The target was a PAS domain-containing protein from Kordiimonas, and the sequence used may represent a single domain of it. Its site combined helical surfaces with neighbouring strands and loops, offering hydrophobic side chains among polar and charged ones. All structures and effects on binding described here were computed rather than measured.

Target sequence: MSSFPRDISAKIQHSLAEFSVSDVNSGNRDLLGPEASWLYDYAYRNVPTGGVPMRADLEPNDMKHLLPDVMILEPEIENGSLADIKIRLAGSRMTSFYGPVSGASLRSLNNATVVDRGFKCVAAVLTSGQPVLGHSVKMSADLPYFQVTLLFIPLVDENGKIDQIFAHFSAAPERD

Starting binder, a miniprotein of 69 residues: SALEFALAMLDITEEELKEILRAFKESGSEESIVELFVEFLKANGMNNEEGIQEVLEDEDFKEILKEFE

Predicted complex (target, then binder):
Amino acid sequence: MSSFPRDISAKIQHSLAEFSVSDVNSGNRDLLGPEASWLYDYAYRNVPTGGVPMRADLEPNDMKHLLPDVMILEPEIENGSLADIKIRLAGSRMTSFYGPVSGASLRSLNNATVVDRGFKCVAAVLTSGQPVLGHSVKMSADLPYFQVTLLFIPLVDENGKIDQIFAHFSAAPERD
Amino acid sequence: SALEFALAMLDITEEELKEILRAFKESGSEESIVELFVEFLKANGMNNEEGIQEVLEDEDFKEILKEFE
Repeated sequence: MSSFPRDISAKIQHSLAEFSVSDVNSGNRDLLGPEASWLYDYAYRNVPTGGVPMRADLEPNDMKHLLPDVMILEPEIENGSLADIKIRLAGSRMTSFYGPVSGASLRSLNNATVVDRGFKCVAAVLTSGQPVLGHSVKMSADLPYFQVTLLFIPLVDENGKIDQIFAHFSAAPERD
Repeated sequence: SALEFALAMLDITEEELKEILRAFKESGSEESIVELFVEFLKANGMNNEEGIQEVLEDEDFKEILKEFE
């Protein structure tokens, strides 16, 4: 164990803001930050209404400004249920925190909050086939704000099966 | 900033960070507040030593630390 008291870590984890998960729609679209909003528009640029973007349509060279803040996730289904999530790719900002995690299970991140939220959002994407928005809500001077915004975009293979999820992480802007 | 990103990955606010640092200062530990914070980062998944150093060298973090020195 670390040299700091375990009860401090547990108290902070329990005091974390409420996390909300919803499908992206016209009513909540403005909750995306500028990078997530750009990514959504980019991913769906050639997708008919009601469709899902193909993995092949996402070109890394088009998204260089976002790549540090993304993960590509591969859901693993067993007996009809989401059993695990494999990290296929993690951007450089993700690895600046977690270290090298490509090829590892999402469960291998020693961050229970991120793992729980990842599973909730991936499960939501698989259930609806729609892009999913996740928010953590915090209070500052008695006003709510979103500290963390997650965007999970389903990607289909050539057979129309959702086999990957493009996940983008954004932090709240500095307080002004 | 490196601090902002780390706080977001931990999903804690600057106010919560100050509460954590205050608790470290009041803990009576022989380890410094910085040593305890590094252990806290590692315990919550931050396994990249260069990333940890970027947080410790962040100007906003250094300013926050002055409140507890």

In the starting model, the binder's first helix laid F5, A6, A8, M9 and L10 against a patch that included target M94, F97, Y98 and F169. Its second and third helices met target F4, I8 and I12, and the loop after the third helix formed hydrogen bonds with the target backbone. This binder served as the current lead until a design surpassed it.

The first design combined A8F in the first helix with M46I in that loop, and predicted affinity was much lower. Binder A8 had rested against target F169 and A171, and binder M46 against target F97. The variant could not be placed reliably on the target. Crowding by the new ring or a poor fit of the branched isoleucine might have been responsible.

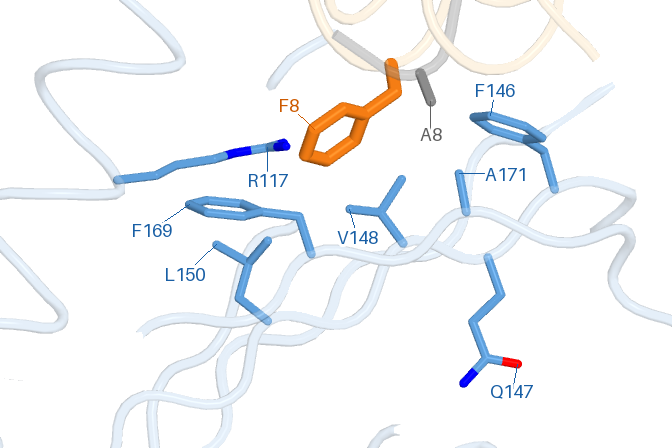
Binder change A8F near target V148, F169 and A171, with the old side chain in gray, the new one in orange and target residues in blue. Dashes in these pictures mark polar contacts in a single prediction; the text follows the consensus of the predictions, so the two can differ.

The loop change N48Y was predicted to be strongly deleterious. Binder N48 had lain against target S96, hydrogen-bonding through its side chain to the backbone of target T95 and through its main chain to target F97. No dependable bound arrangement emerged with tyrosine, suggesting that a bulky ring could not stand in for the compact amide.

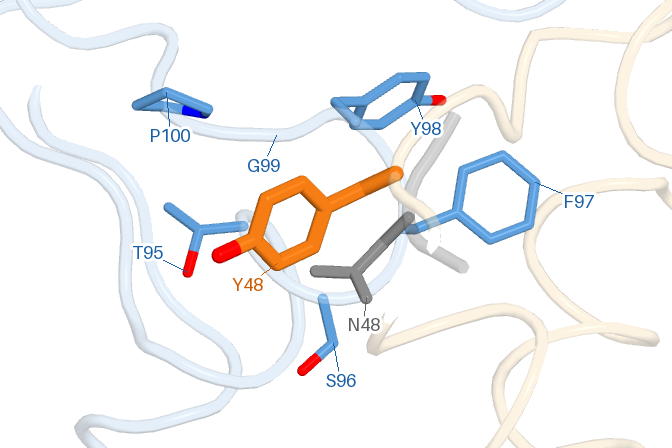
Binder change N48Y beside target T95, S96 and F97.

With E16A in the second helix and G45E in the loop after the third, predicted affinity decreased sharply. Binder E16 had formed a salt bridge with target K138, and binder G45 a main-chain hydrogen bond with target N110. The new complex was too uncertain to interpret. Glycine permits backbone angles unfavourable to glutamate, so loop strain was as plausible a cause as the missing ion pair.

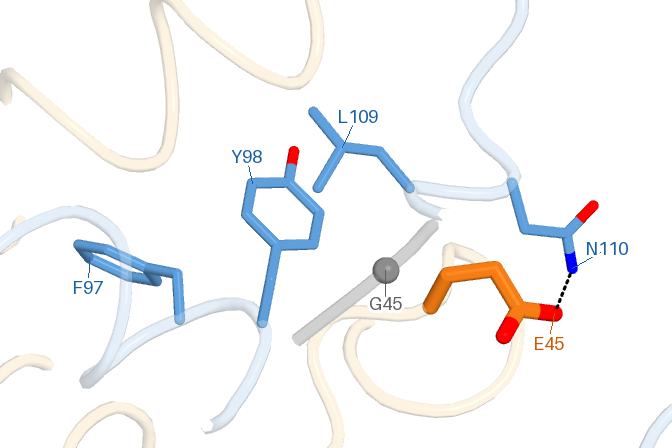
Binder change G45E near target L109 and N110.

The change E4F, in the first helix, gave higher predicted affinity. Binder E4 had sat against target E174, bringing like charges together, whereas the phenylalanine packed against target F146, A171, A172 and P173. Relief of repulsion and added nonpolar contact probably both helped. Elsewhere, binder F40 reached target I8, and binder I12 lost a backbone hydrogen bond to target Q147. This design became the current lead.

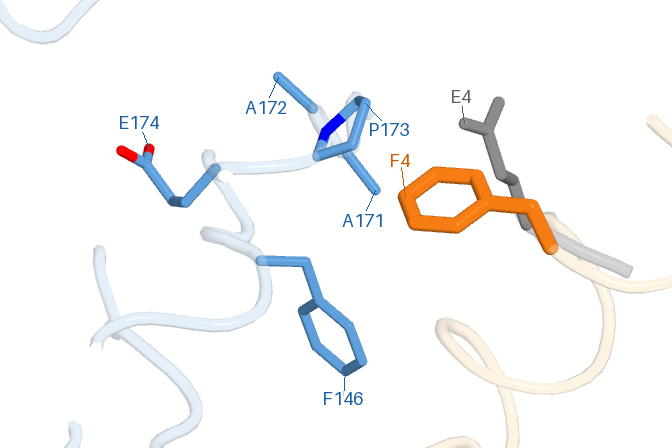
Binder change E4F among target F146, A171, A172, P173 and E174.

Predicted binding was weaker when N48P was added to the current lead. Proline lay along target S96, F97, Y98 and G99, but the asparagine's hydrogen bonds to target T95 and F97 were gone. Proline has neither a side-chain amide nor a backbone NH, and its broader contact apparently did not make up for those bonds.

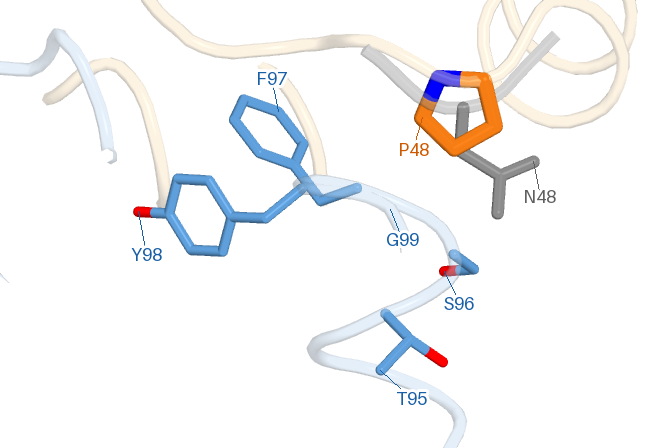
Binder change N48P alongside target residues T95 to G99.

A design pairing D11N, in the loop after the first helix, with N48G had lower predicted affinity. In the current lead, binder D11 formed a hydrogen bond with target S15 and a salt bridge with target R117. Asparagine lost both, retaining only a backbone hydrogen bond to target K138. Binder G48 likewise kept only its main-chain bond to target F97. Either set of losses could have mattered.

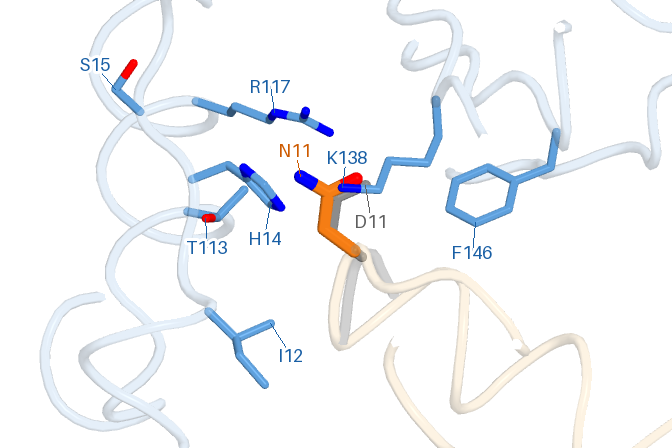
Binder change D11N near target S15, R117 and K138.

After the single loop change N47F, predicted binding was far weaker. Binder N47 had engaged target F97 through a main-chain hydrogen bond, which phenylalanine could in principle also make, yet the variant found no well-defined position. The contacts did not explain this, although asparagine may have supported the shape of the loop.

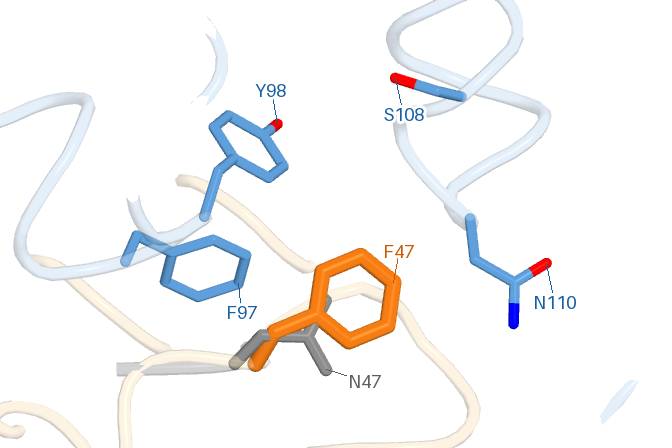
Binder change N47F near target F97, Y98 and N110.

The change D11G was predicted to be beneficial. Glycine gave up the aspartate's bonds to target S15, R117 and K138 and only grazed target T113 and R117. New backbone hydrogen bonds joined binder A8 to target R117 and binder E14 to target E174, although the latter pair brought like charges close. Binder F4 lost contact with target F146, and binder M9 with target F169. A smaller, more flexible residue may have let its neighbours settle more favourably. The current lead now carried E4F and D11G.

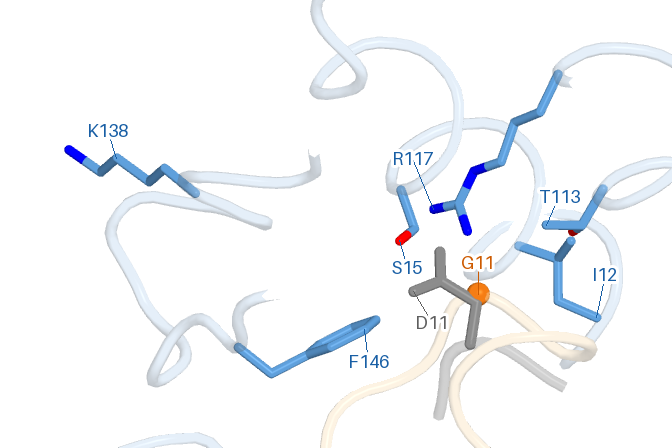
Binder change D11G with target S15, T113, R117 and K138.

At the adjacent loop position, I12F greatly decreased predicted affinity. Binder I12 had no persistent contact with the target in the current lead, and the variant yielded no trustworthy complex. With no lost contact to account for the result, a disturbance of the binder's own packing was one possibility.

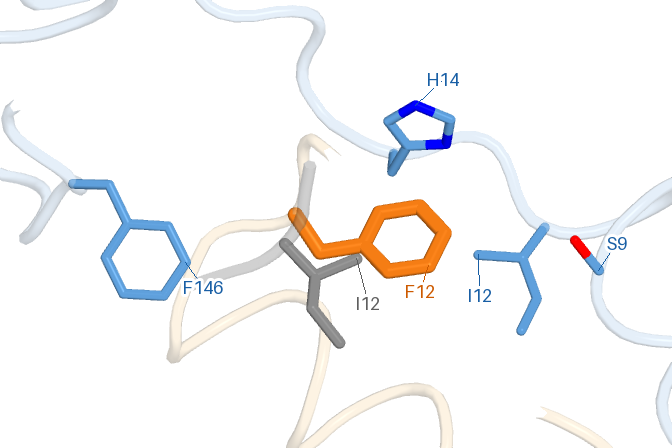
Binder change I12F near target S9, I12, H14 and F146.

Predicted affinity was lower with G11E. Where glycine had made only glancing contact, glutamate formed a salt bridge with target R117, made a backbone hydrogen bond to target K138 and leaned on target V148. The binder shifted, however. Its F4 and M9 gained packing, but its A6 left target F97, and the backbone bonds from binder A8 to target R117 and binder M9 to target N111 disappeared. The ion pair seemed to come at the expense of the surrounding fit.

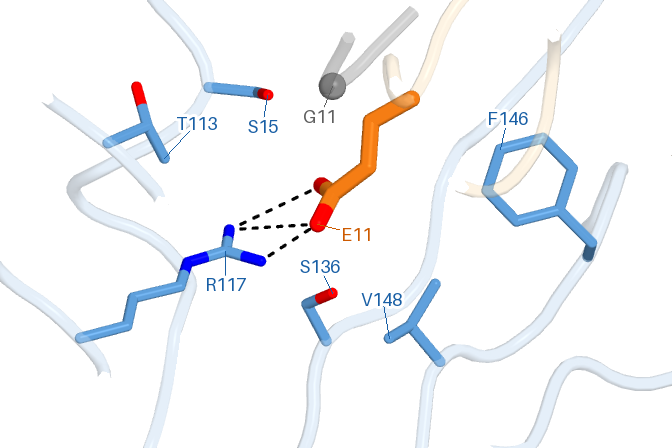
Binder change G11E near target R117, S136 and V148.

Together, the loop changes M46I and N47S were predicted to be highly deleterious. Binder M46 had spanned target F97 and Y98, while isoleucine reached only F97. Binder S47 preserved the main-chain bond to target F97. The shorter reach of isoleucine offered one explanation, but an effect of serine on the loop could not be excluded.

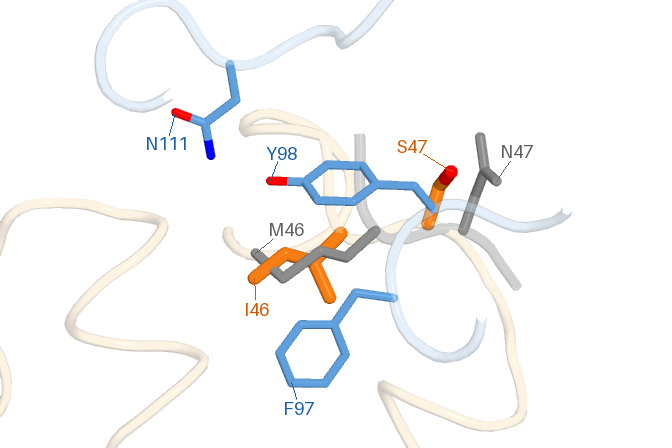
Binder changes M46I and N47S beside target F97, Y98 and N111.

When M46I was combined with G51L in the fourth helix, predicted binding was much weaker. Binder G51 had approached target S96 closely enough for a main-chain hydrogen bond, next to the aromatic pair contacted by binder M46. The variant's placement was unreliable. Leucine might have obstructed that approach, though its effect could not be separated from that of M46I.

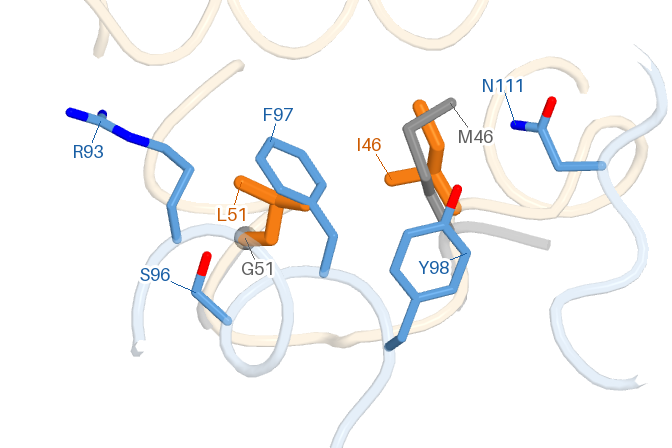
Binder changes M46I and G51L, overlaid on the earlier design's pose, near target S96, F97 and Y98.

Further along the fourth helix, E54T produced a large decrease in predicted affinity. Binder E54 had only brushed target S96, and threonine made no lasting contact. Packing was gained and lost elsewhere, and the bond from binder A8 to target R117 vanished. The local contacts did not explain so large an effect, although threonine's low helix propensity may have contributed.

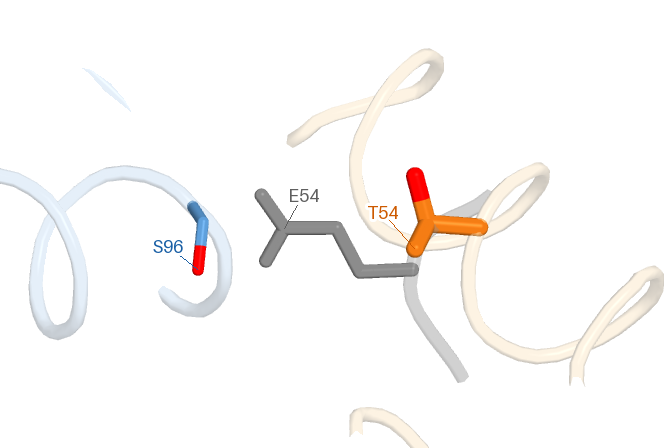
Binder change E54T near target S96.

The design bearing F5M in the first helix had far lower predicted affinity. Binder F5 had nestled among target R93, M94, F97 and F169, and with methionine no convincing complex was obtained. Hydrophobicity alone appeared insufficient, perhaps because a flexible chain could not fill the space as a broad, rigid ring did.

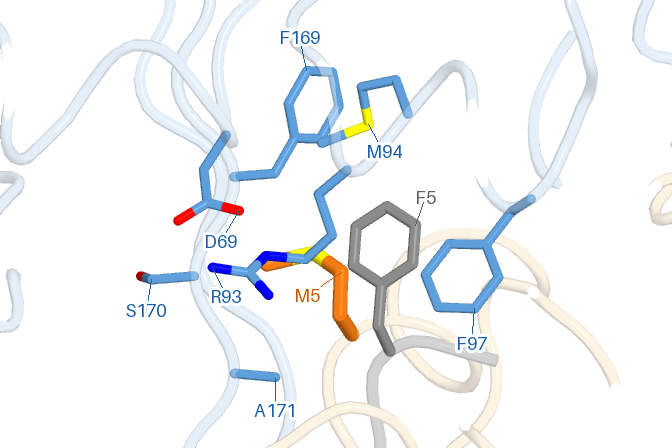
Binder change F5M among target R93, M94, F97 and F169.

Predicted affinity increased with M9L in the first helix and E16L in the second. Binder L9 kept the methionine's contacts with target F97 and Y98 and its backbone bond to target N111, while exchanging target V114 for M94. Binder E16 no longer had a steady partner in the current lead, whereas L16 lay against target K11 and I12. Nearby, binder E19, I20 and A23 gained contact with target K11, F4 and P5, respectively. Closer nonpolar packing along the second helix was a plausible contribution, but neither change was tested alone. Both passed into the current lead.

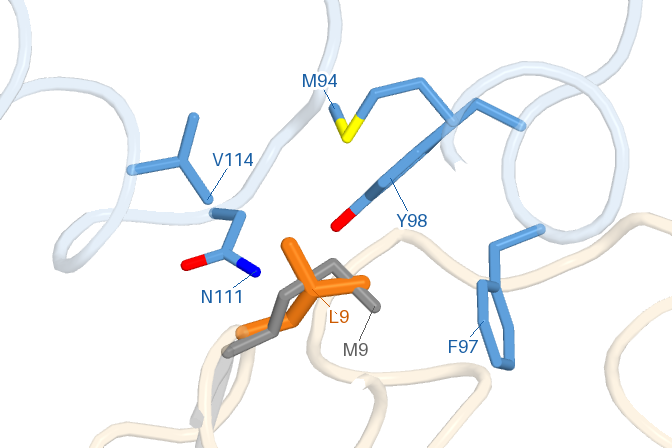
Binder change M9L among target M94, F97, Y98, N111 and V114.

Introducing A43E in the third helix along with M46I made predicted binding much weaker. Binder position 43 only skimmed target N110, before and after. Isoleucine again failed to reach target Y98, and other losses included the backbone bond from binder N44 to target Y98 and the contact of binder F5 with target F169. These pointed to a loosening around the aromatic patch, without establishing which change caused it.

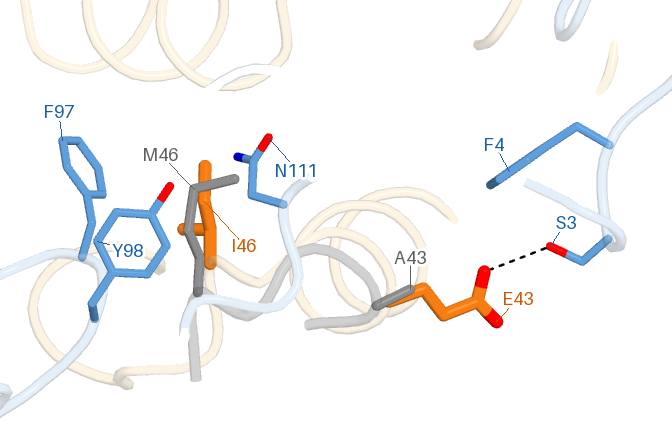
Binder changes M46I and A43E near target F4, F97, Y98 and N111.

The pairing of A23E in the second helix with M46I was predicted to be strongly deleterious. Glutamate kept the alanine's contact with target P5 and added target I8, but placed its negative charge near target D7. Binder positions 44 and 46 again lost their hold on target Y98. Both repulsion and poorer packing could have contributed.

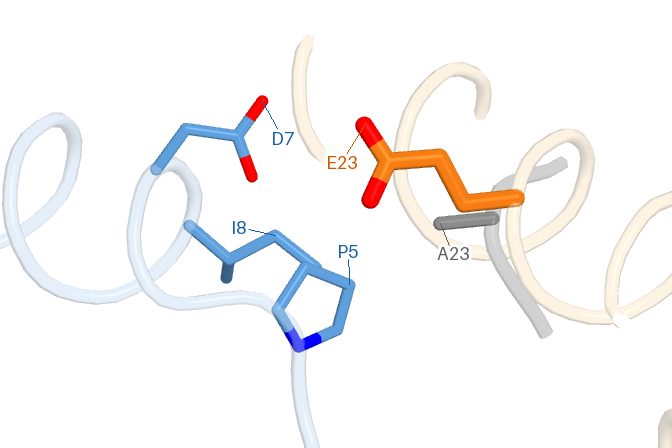
Binder change A23E beside target P5, D7 and I8.

The best design overall carried E4F, M9L, D11G and E16L. Its predicted affinity was much higher than that of the starting binder, and its interface was modelled with confidence.

Final sequence: SALFFALALLGITEELLKEILRAFKESGSEESIVELFVEFLKANGMNNEEGIQEVLEDEDFKEILKEFE

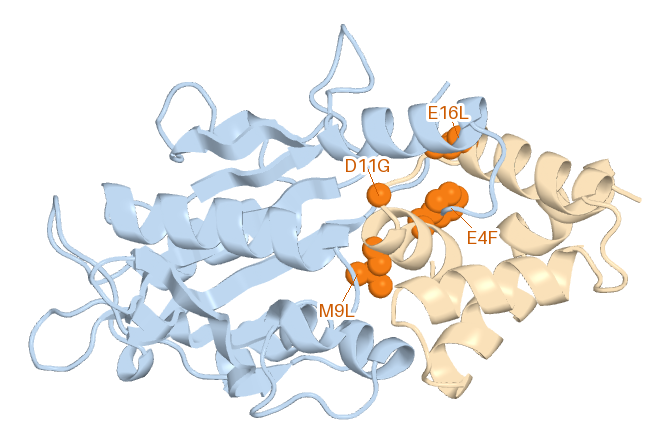
The whole final complex, with the target in pale blue, the binder in pale orange and the side chains that differ from the start as orange spheres.

Taken together, the predictions favoured a binder that covered target M94, F97, Y98 and F169 with well-fitted nonpolar side chains: phenylalanine at binder position 5, leucine or methionine at 9, and methionine at 46. Every design containing M46I had much lower predicted affinity, although that change was never made alone. At the edges of the site, they favoured an aromatic ring at binder position 4 over an acid facing target E174. Leucine at binder position 16, introduced together with leucine at 9, extended the nonpolar contact to target K11 and I12.

The predictions also favoured a close approach to the backbone of target T95 to F97, with asparagine retained at binder positions 47 and 48 and, on the weaker evidence of paired changes, glycine at 45 and 51. At binder position 11, glycine was preferred to either acidic residue, despite their salt bridges. The changes to avoid were bulky rings at binder positions 12, 47 and 48, proline at 48, threonine at 54, and possibly an added negative charge near target D7.